Mutating a minibinder against a bacterial HIT family protein

The site on this bacterial histidine triad (HIT) family protein posed a mixed chemical problem. A small hydrophobic patch of isoleucine, alanine and leucine lay between loops rich in charged and polar groups. A binder had to cover the greasy surface without leaving its polar neighbours short of hydrogen bonds.

Target sequence: MDMKDHSKECIFCALQHSPHMVRENATCYAIRDKYAVTEGHLLIIPKRHTEDYFSLTQAEKRDADALLRELRDELASADASISGFNVGVNCGEDAGQTIFHAHIHLIPRRKGDTPDPRGGVRGVIPHRMAYPSPPLTKNTVI

Starting minibinder, 81 residues: MERKSLAEIAEEVRKEAEEKGLKDPEDALIIGEIFLRKMVKNGMKLSADQVHYFLMFQFPGMELYPEEFKKLYEKVIKENQ

This is the structural model for those sequences.
Amino acid sequence: MDMKDHSKECIFCALQHSPHMVRENATCYAIRDKYAVTEGHLLIIPKRHTEDYFSLTQAEKRDADALLRELRDELASADASISGFNVGVNCGEDAGQTIFHAHIHLIPRRKGDTPDPRGGVRGVIPHRMAYPSPPLTKNTVI
Amino acid sequence: MERKSLAEIAEEVRKEAEEKGLKDPEDALIIGEIFLRKMVKNGMKLSADQVHYFLMFQFPGMELYPEEFKKLYEKVIKENQ
């Protein structure tokens, strides 16, 4: 009752019908993120109104994975500057979820798009993204 | 009883914009206001950021600046208390 009552005003319920939708399969669709982190940033979204990643059905997980792989390959094939990807989800308000309809981020990465990419998704807590590196062993030997 | 969905409202706004000849980037706030008033009429409680994001996707040729839109949003919400 609760989540269904809000589907008429859900942005991601509405965007599956947009002519600007990028791709779909049986249970999921993909769009470009209008607030892209990098060029080519896509969102993969279940057609069914459901709150977060953990509420996806097995069929939805398979379909989302299929879109992720297909679109990753298309992005990489179309743009040789793409040299990596981040895949991520925000589940819950305190993890930064602002629209409570599950959506998976596919973010292309390129050499130099950040000064130091080391740590990757640890950057969800920006000041804890980096982790200690041990000293070089030849410098620490007595 | 027959409350419209966001998709239905977006289509109505697109048709109204066409009928009124609102096709230039400068018309973005006019289109945004039409959308906001229909949203409020249908009892929807989307935030300014959510509405801005949706409009930027549905009307990709428009120049809808976030700060201008937020002022418009607050005006419309206040008027329809």

Every structure and binding outcome here was computed, and none was measured.

In the starting model, the binder's third helix laid Tyr53, Phe54 and Phe57 across target Ile11, Ala14, Leu15 and Ile31, and reached the target loop from Asp33 to Tyr35. In the binder's first helix, Leu6 made a backbone-to-backbone hydrogen bond with target Lys8. Each mutant was built on the current lead, initially this design, and compared with it.

Ser5→Thr + Phe54→Tyr was predicted to leave binding about the same. In the binder's opening loop, Thr5 rested against target Lys8 as serine had, and Tyr54 covered target Ile11, Ala14 and Leu15 as phenylalanine had. Both conservative swaps kept their partners, although some contacts of binder Ala7 and Phe57 lapsed. Neither was kept.

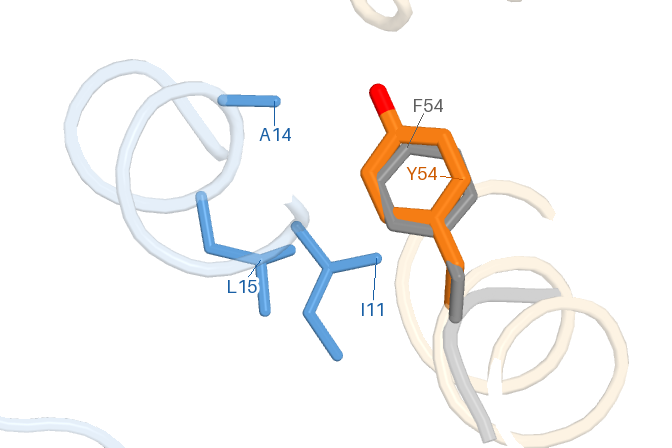
Phe54→Tyr with target Ile11, Ala14 and Leu15, showing the old side chain in gray, the new one in orange and target residues in blue. Each close-up shows one of several predicted models, with close polar atoms joined by dashes; the description keeps to bonds found in a majority of the models.

Asp49→Glu, in the third helix, made little difference to predicted binding. Neither acid had a steady partner on the target, so the extra methylene presumably had little to act on. Asp49 stayed.

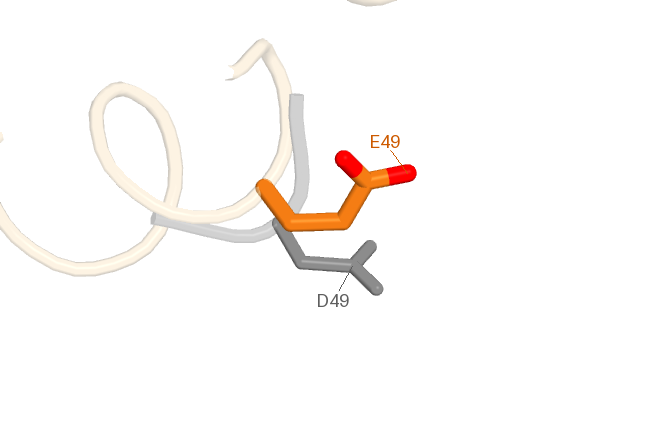
Asp49→Glu, with no target residue near enough to be drawn.

Met44→Gln was predicted to weaken binding. Methionine, in the loop before the third helix, had leaned against target Glu9. The mutant could not be placed reliably on the target, so its contacts offered no explanation, though an amide may be a poor substitute for a nonpolar packing group. The starting design remained the current lead.

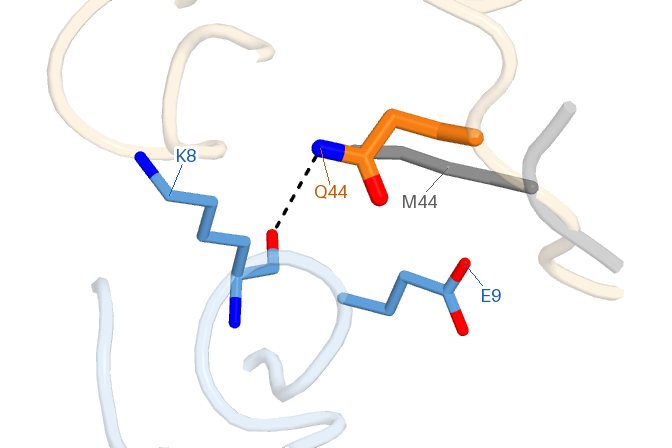
Met44→Gln with target Lys8 and Glu9.

Met56→Leu, in the third helix, was predicted to strengthen binding. Methionine had touched only target Lys34, whereas leucine reached both Lys34 and Tyr35. Binder Tyr53 also gained packing against target Asp33 and a backbone hydrogen bond to Tyr35. The branched, less flexible leucine probably fitted better against the lysine's hydrocarbon stem and the neighbouring ring. This mutant became the current lead.

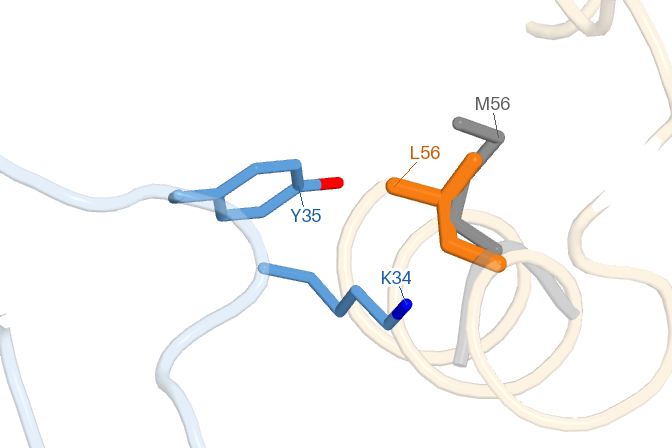
Met56→Leu with target Lys34 and Tyr35.

With Leu6→Phe, in the first helix, predicted binding diminished. The backbone bond to target Lys8 survived, as did packing against Glu9 and Ile11, but contact with Cys10 was lost. Farther away, binder His52 and Tyr53 each gave up an interaction with target Tyr35. The larger ring may have shifted how the binder sat, and leucine was retained.

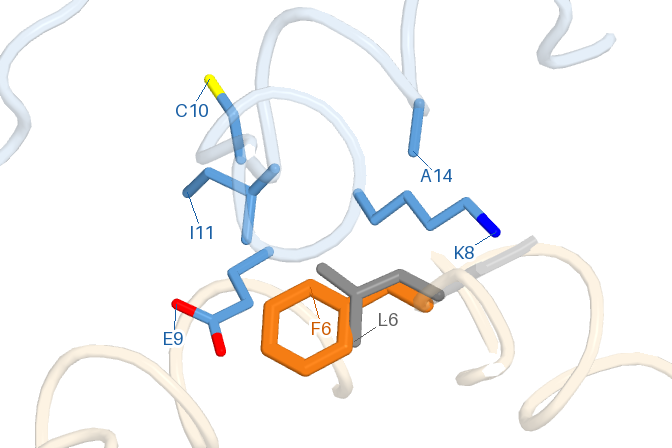
Leu6→Phe with target Lys8, Glu9, Cys10, Ile11 and Ala14.

Gln50→Leu was predicted to weaken binding. From the third helix, glutamine had lain against target Ile11 and Ile99 and hydrogen-bonded to the backbone of Thr98. Leucine kept only the Ile99 contact, and interactions with target Asp33 and Tyr35 thinned as well. Despite the flanking isoleucines, this position appeared to need a polar tip. The mutation was dropped.

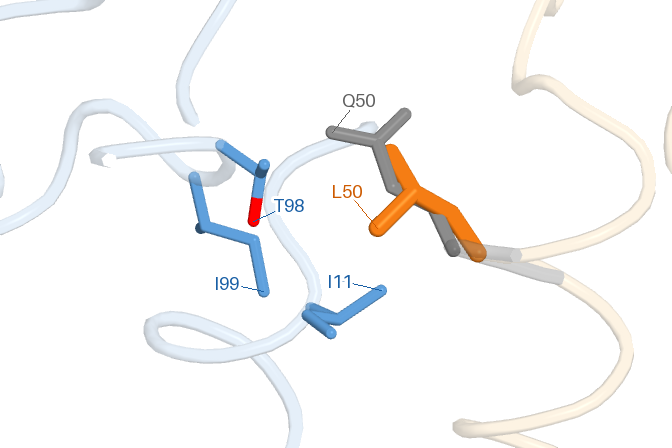
Gln50→Leu with target Ile11, Thr98 and Ile99.

Gln50→His left predicted binding essentially unchanged. Like leucine, histidine lost target Ile11 and kept Ile99, but it also touched Thr98 and hydrogen-bonded to it. The comparison suggested that a bond to Thr98 mattered more at this position than contact with Ile11. The current lead kept Gln50.

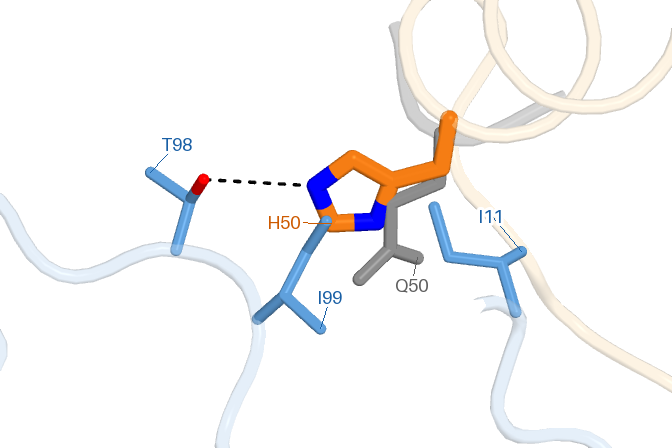
Gln50→His with target Ile11, Thr98 and Ile99.

Leu56→Phe was predicted to diminish binding. The ring stayed on target Lys34 but no longer reached Tyr35. Binder His52 also left Tyr35 and bonded to Lys34 instead, while binder Gln50 lost its bond to target Thr98. The added bulk seemed to disturb the polar contacts around it, so Leu56 was carried forward.

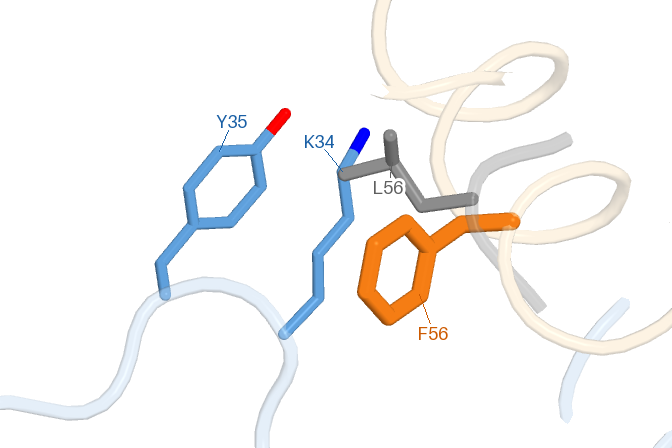
Leu56→Phe with target Lys34 and Tyr35.

For Phe54→Lys, binding was predicted to weaken sharply. Phenylalanine had covered target Ile11, Ala14 and Leu15 from the middle of the third helix, and no dependable bound arrangement emerged for the mutant. A likely cause was the cost of burying a charge on this hydrophobic patch, which had earlier accommodated tyrosine. Phe54 stayed.

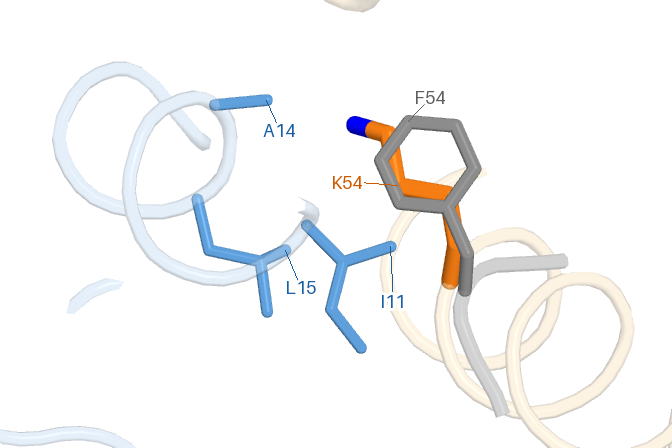
Phe54→Lys with target Ile11, Ala14 and Leu15.

Pro60→Glu, in the loop after the third helix, was predicted to boost binding. Proline had only grazed target His20. Glutamate lay against that histidine and hydrogen-bonded to it, and the backbone of binder Phe57 gained a bond to it too. Either the new side chain or a loop freed from proline's constraint could have been responsible. The mutant became the current lead, carrying Leu56 and Glu60.

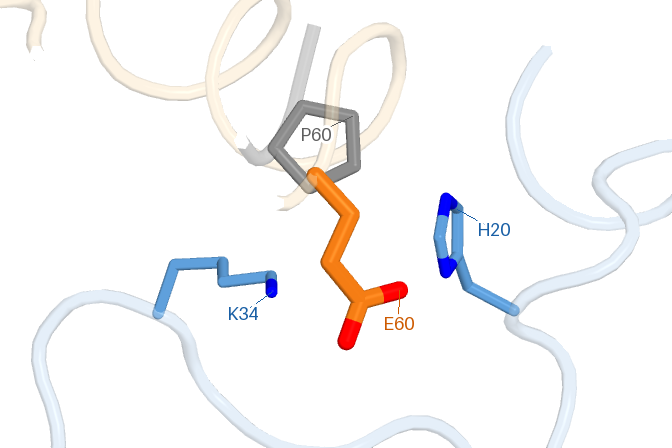
Pro60→Glu with target His20 and Lys34.

Phe57→Leu, near the end of the third helix, diminished predicted binding. Leucine still met target Leu15, Ile31 and Lys34, but its backbone hydrogen bond moved from His20 to Ser18. Contacts shifted elsewhere, with some gains, but binder Leu46 lost target Ile11 and binder Gln50 lost its bond to target Thr98. The smaller side chain probably filled this hollow less well than a ring, and it was not adopted.

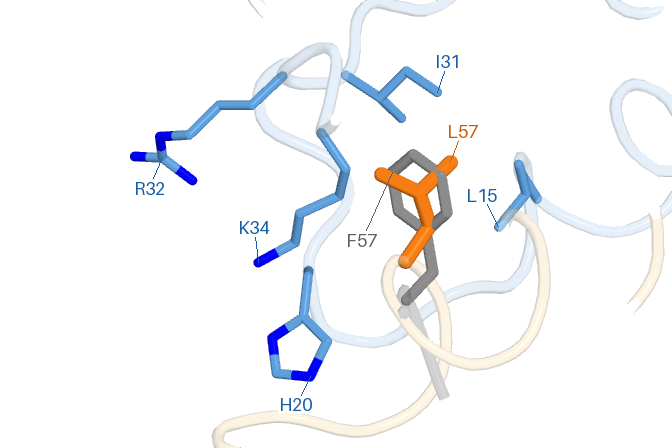
Phe57→Leu with target Leu15, His20, Ile31, Arg32 and Lys34.

Leu6→Glu was predicted to weaken binding severely. Glutamate held no steady contact, forfeiting both the backbone bond to target Lys8 and the packing against Glu9 and Ile11. Binder Met44 and Leu46 came away from the same stretch. A carboxylate beside target Glu9 and the nonpolar Ile11 was plausibly both repelled and poorly solvated. The current lead was unchanged.

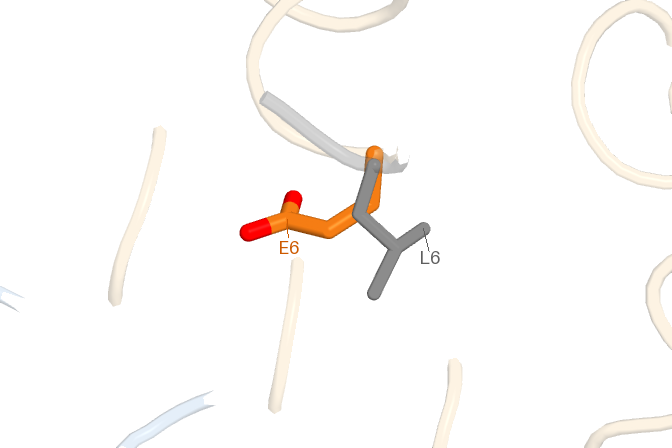
Leu6→Glu, with the old binder laid onto the new pose and no target residue near enough to be drawn.

Glu60→Arg had no clear effect on predicted binding. Arginine found no steady partner, so the side-chain contacts with target His20 disappeared at little apparent cost, while binder Tyr53 picked up target Ile11 and Ile99. Those gains may have compensated, or the earlier benefit at position 60 may have come mainly from removing proline. Glu60 was retained.

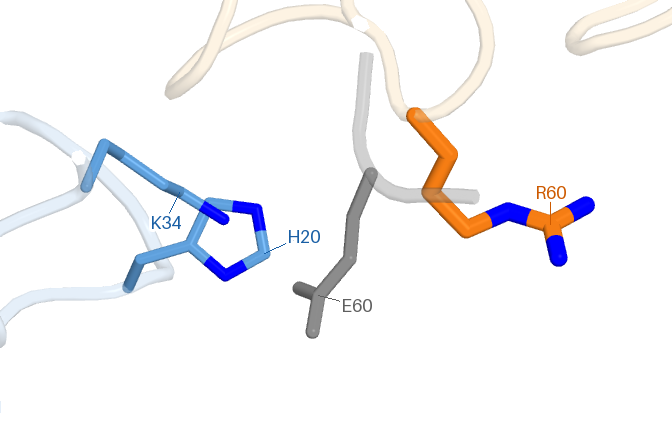
Glu60→Arg with target His20 and Lys34.

After Asp49→Ile, predicted binding held about level. In the current lead, the backbone of Asp49 hydrogen-bonded to target Tyr35, whereas isoleucine merely brushed that residue. With both a longer acid and a hydrophobic group tolerated, this side chain seemed to contribute little. Aspartate stayed in place.

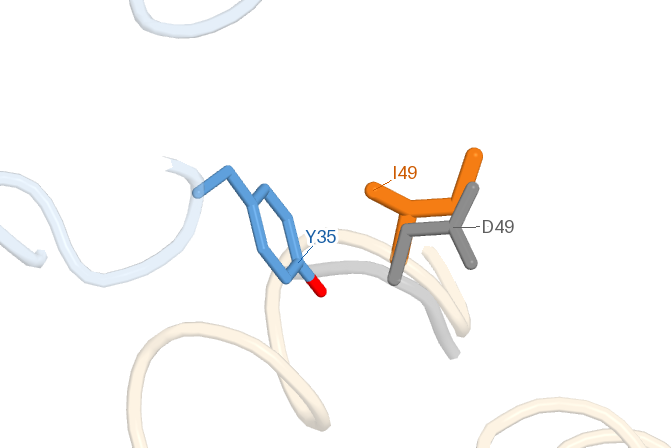
Asp49→Ile with target Tyr35.

Phe57→Tyr + Pro66→Ala was predicted to strengthen binding. Tyr57 kept the packing against target Leu15, Ile31 and Lys34 and the backbone bond to His20. It added packing against His20 and hydrogen bonds to the target backbone at Arg32 and Lys34, as suits a ring with a polar tip. Position 66, in the binder's fourth helix, had no steady target contact before or after. The contacts pointed to tyrosine, but the mutations were not tried separately, so neither could be credited alone. Both entered the current lead.

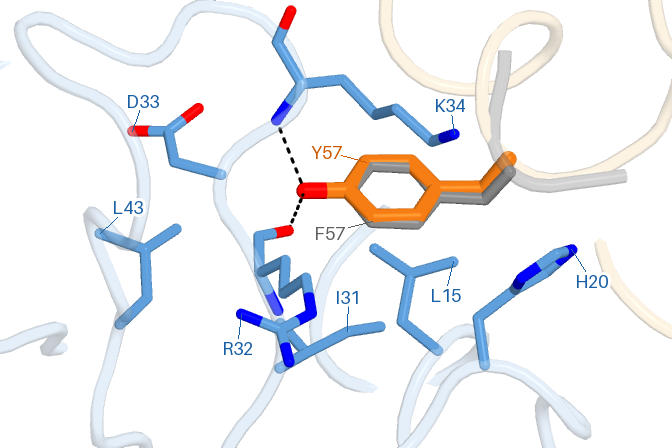
Phe57→Tyr with target Leu15, His20, Ile31, Arg32, Asp33, Lys34 and Leu43.

Ala7→Gln + Leu56→Ile was predicted to diminish binding greatly. In the first helix, Ala7 had skimmed target Ala14, and Gln7 instead reached target His17. Ile56 met target Lys34 and Tyr35 just as leucine had, although binder Tyr53 lost its packing against Lys34. These modest changes did not explain so large a drop. The longer glutamine or the β-branched isoleucine, which suits a helix less well, might have contributed, and neither was kept.

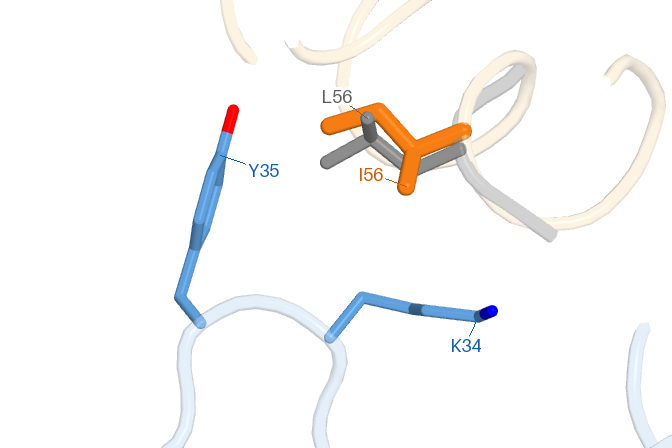
Leu56→Ile with target Lys34 and Tyr35.

The best design overall carried Met56→Leu + Phe57→Tyr + Pro60→Glu + Pro66→Ala. It was predicted to bind far better than the starting design, and its interface was modelled with confidence.

Final sequence: MERKSLAEIAEEVRKEAEEKGLKDPEDALIIGEIFLRKMVKNGMKLSADQVHYFLLYQFEGMELYAEEFKKLYEKVIKENQ

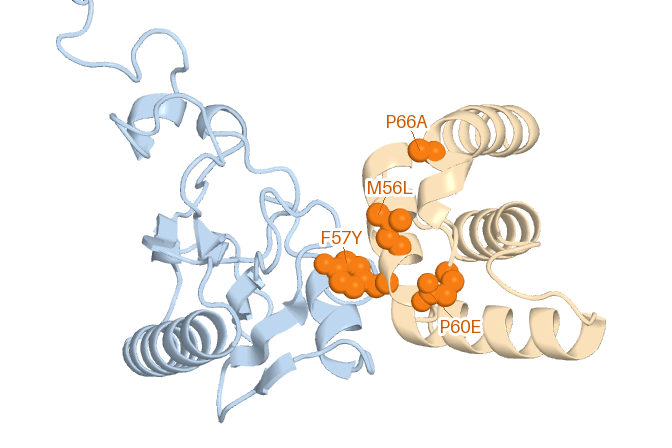
The whole final complex, with the target in pale blue, the binder in pale orange and the side chains that differ from the start as orange spheres.

Taken together, the predictions favored a helix that presented aromatic rings to the target's hydrophobic patch and hydrogen-bonding groups to its rim. Binder Phe54 covered target Ile11, Ala14 and Leu15. Binder Tyr53, which was never varied, spanned target Ile11, Phe12, Lys34, Tyr35 and Ile99 while bonding to Asp33, and His52 beside it bonded to target Tyr35. Binder position 57 favored a ring, and tyrosine, introduced alongside Ala66, also reached the target backbone.

Around that core, the predictions favored leucine at binder positions 6 and 56, methionine over glutamine at 44, and glutamine or histidine at 50 to bond with target Thr98. Glutamate did better than proline at binder position 60, with arginine about as good, and position 49 was permissive. The changes to avoid were lysine at 54, glutamate at 6, the bulk of phenylalanine at 6 or 56, leucine at 50 or 57, and the pairing of Gln7 with Ile56.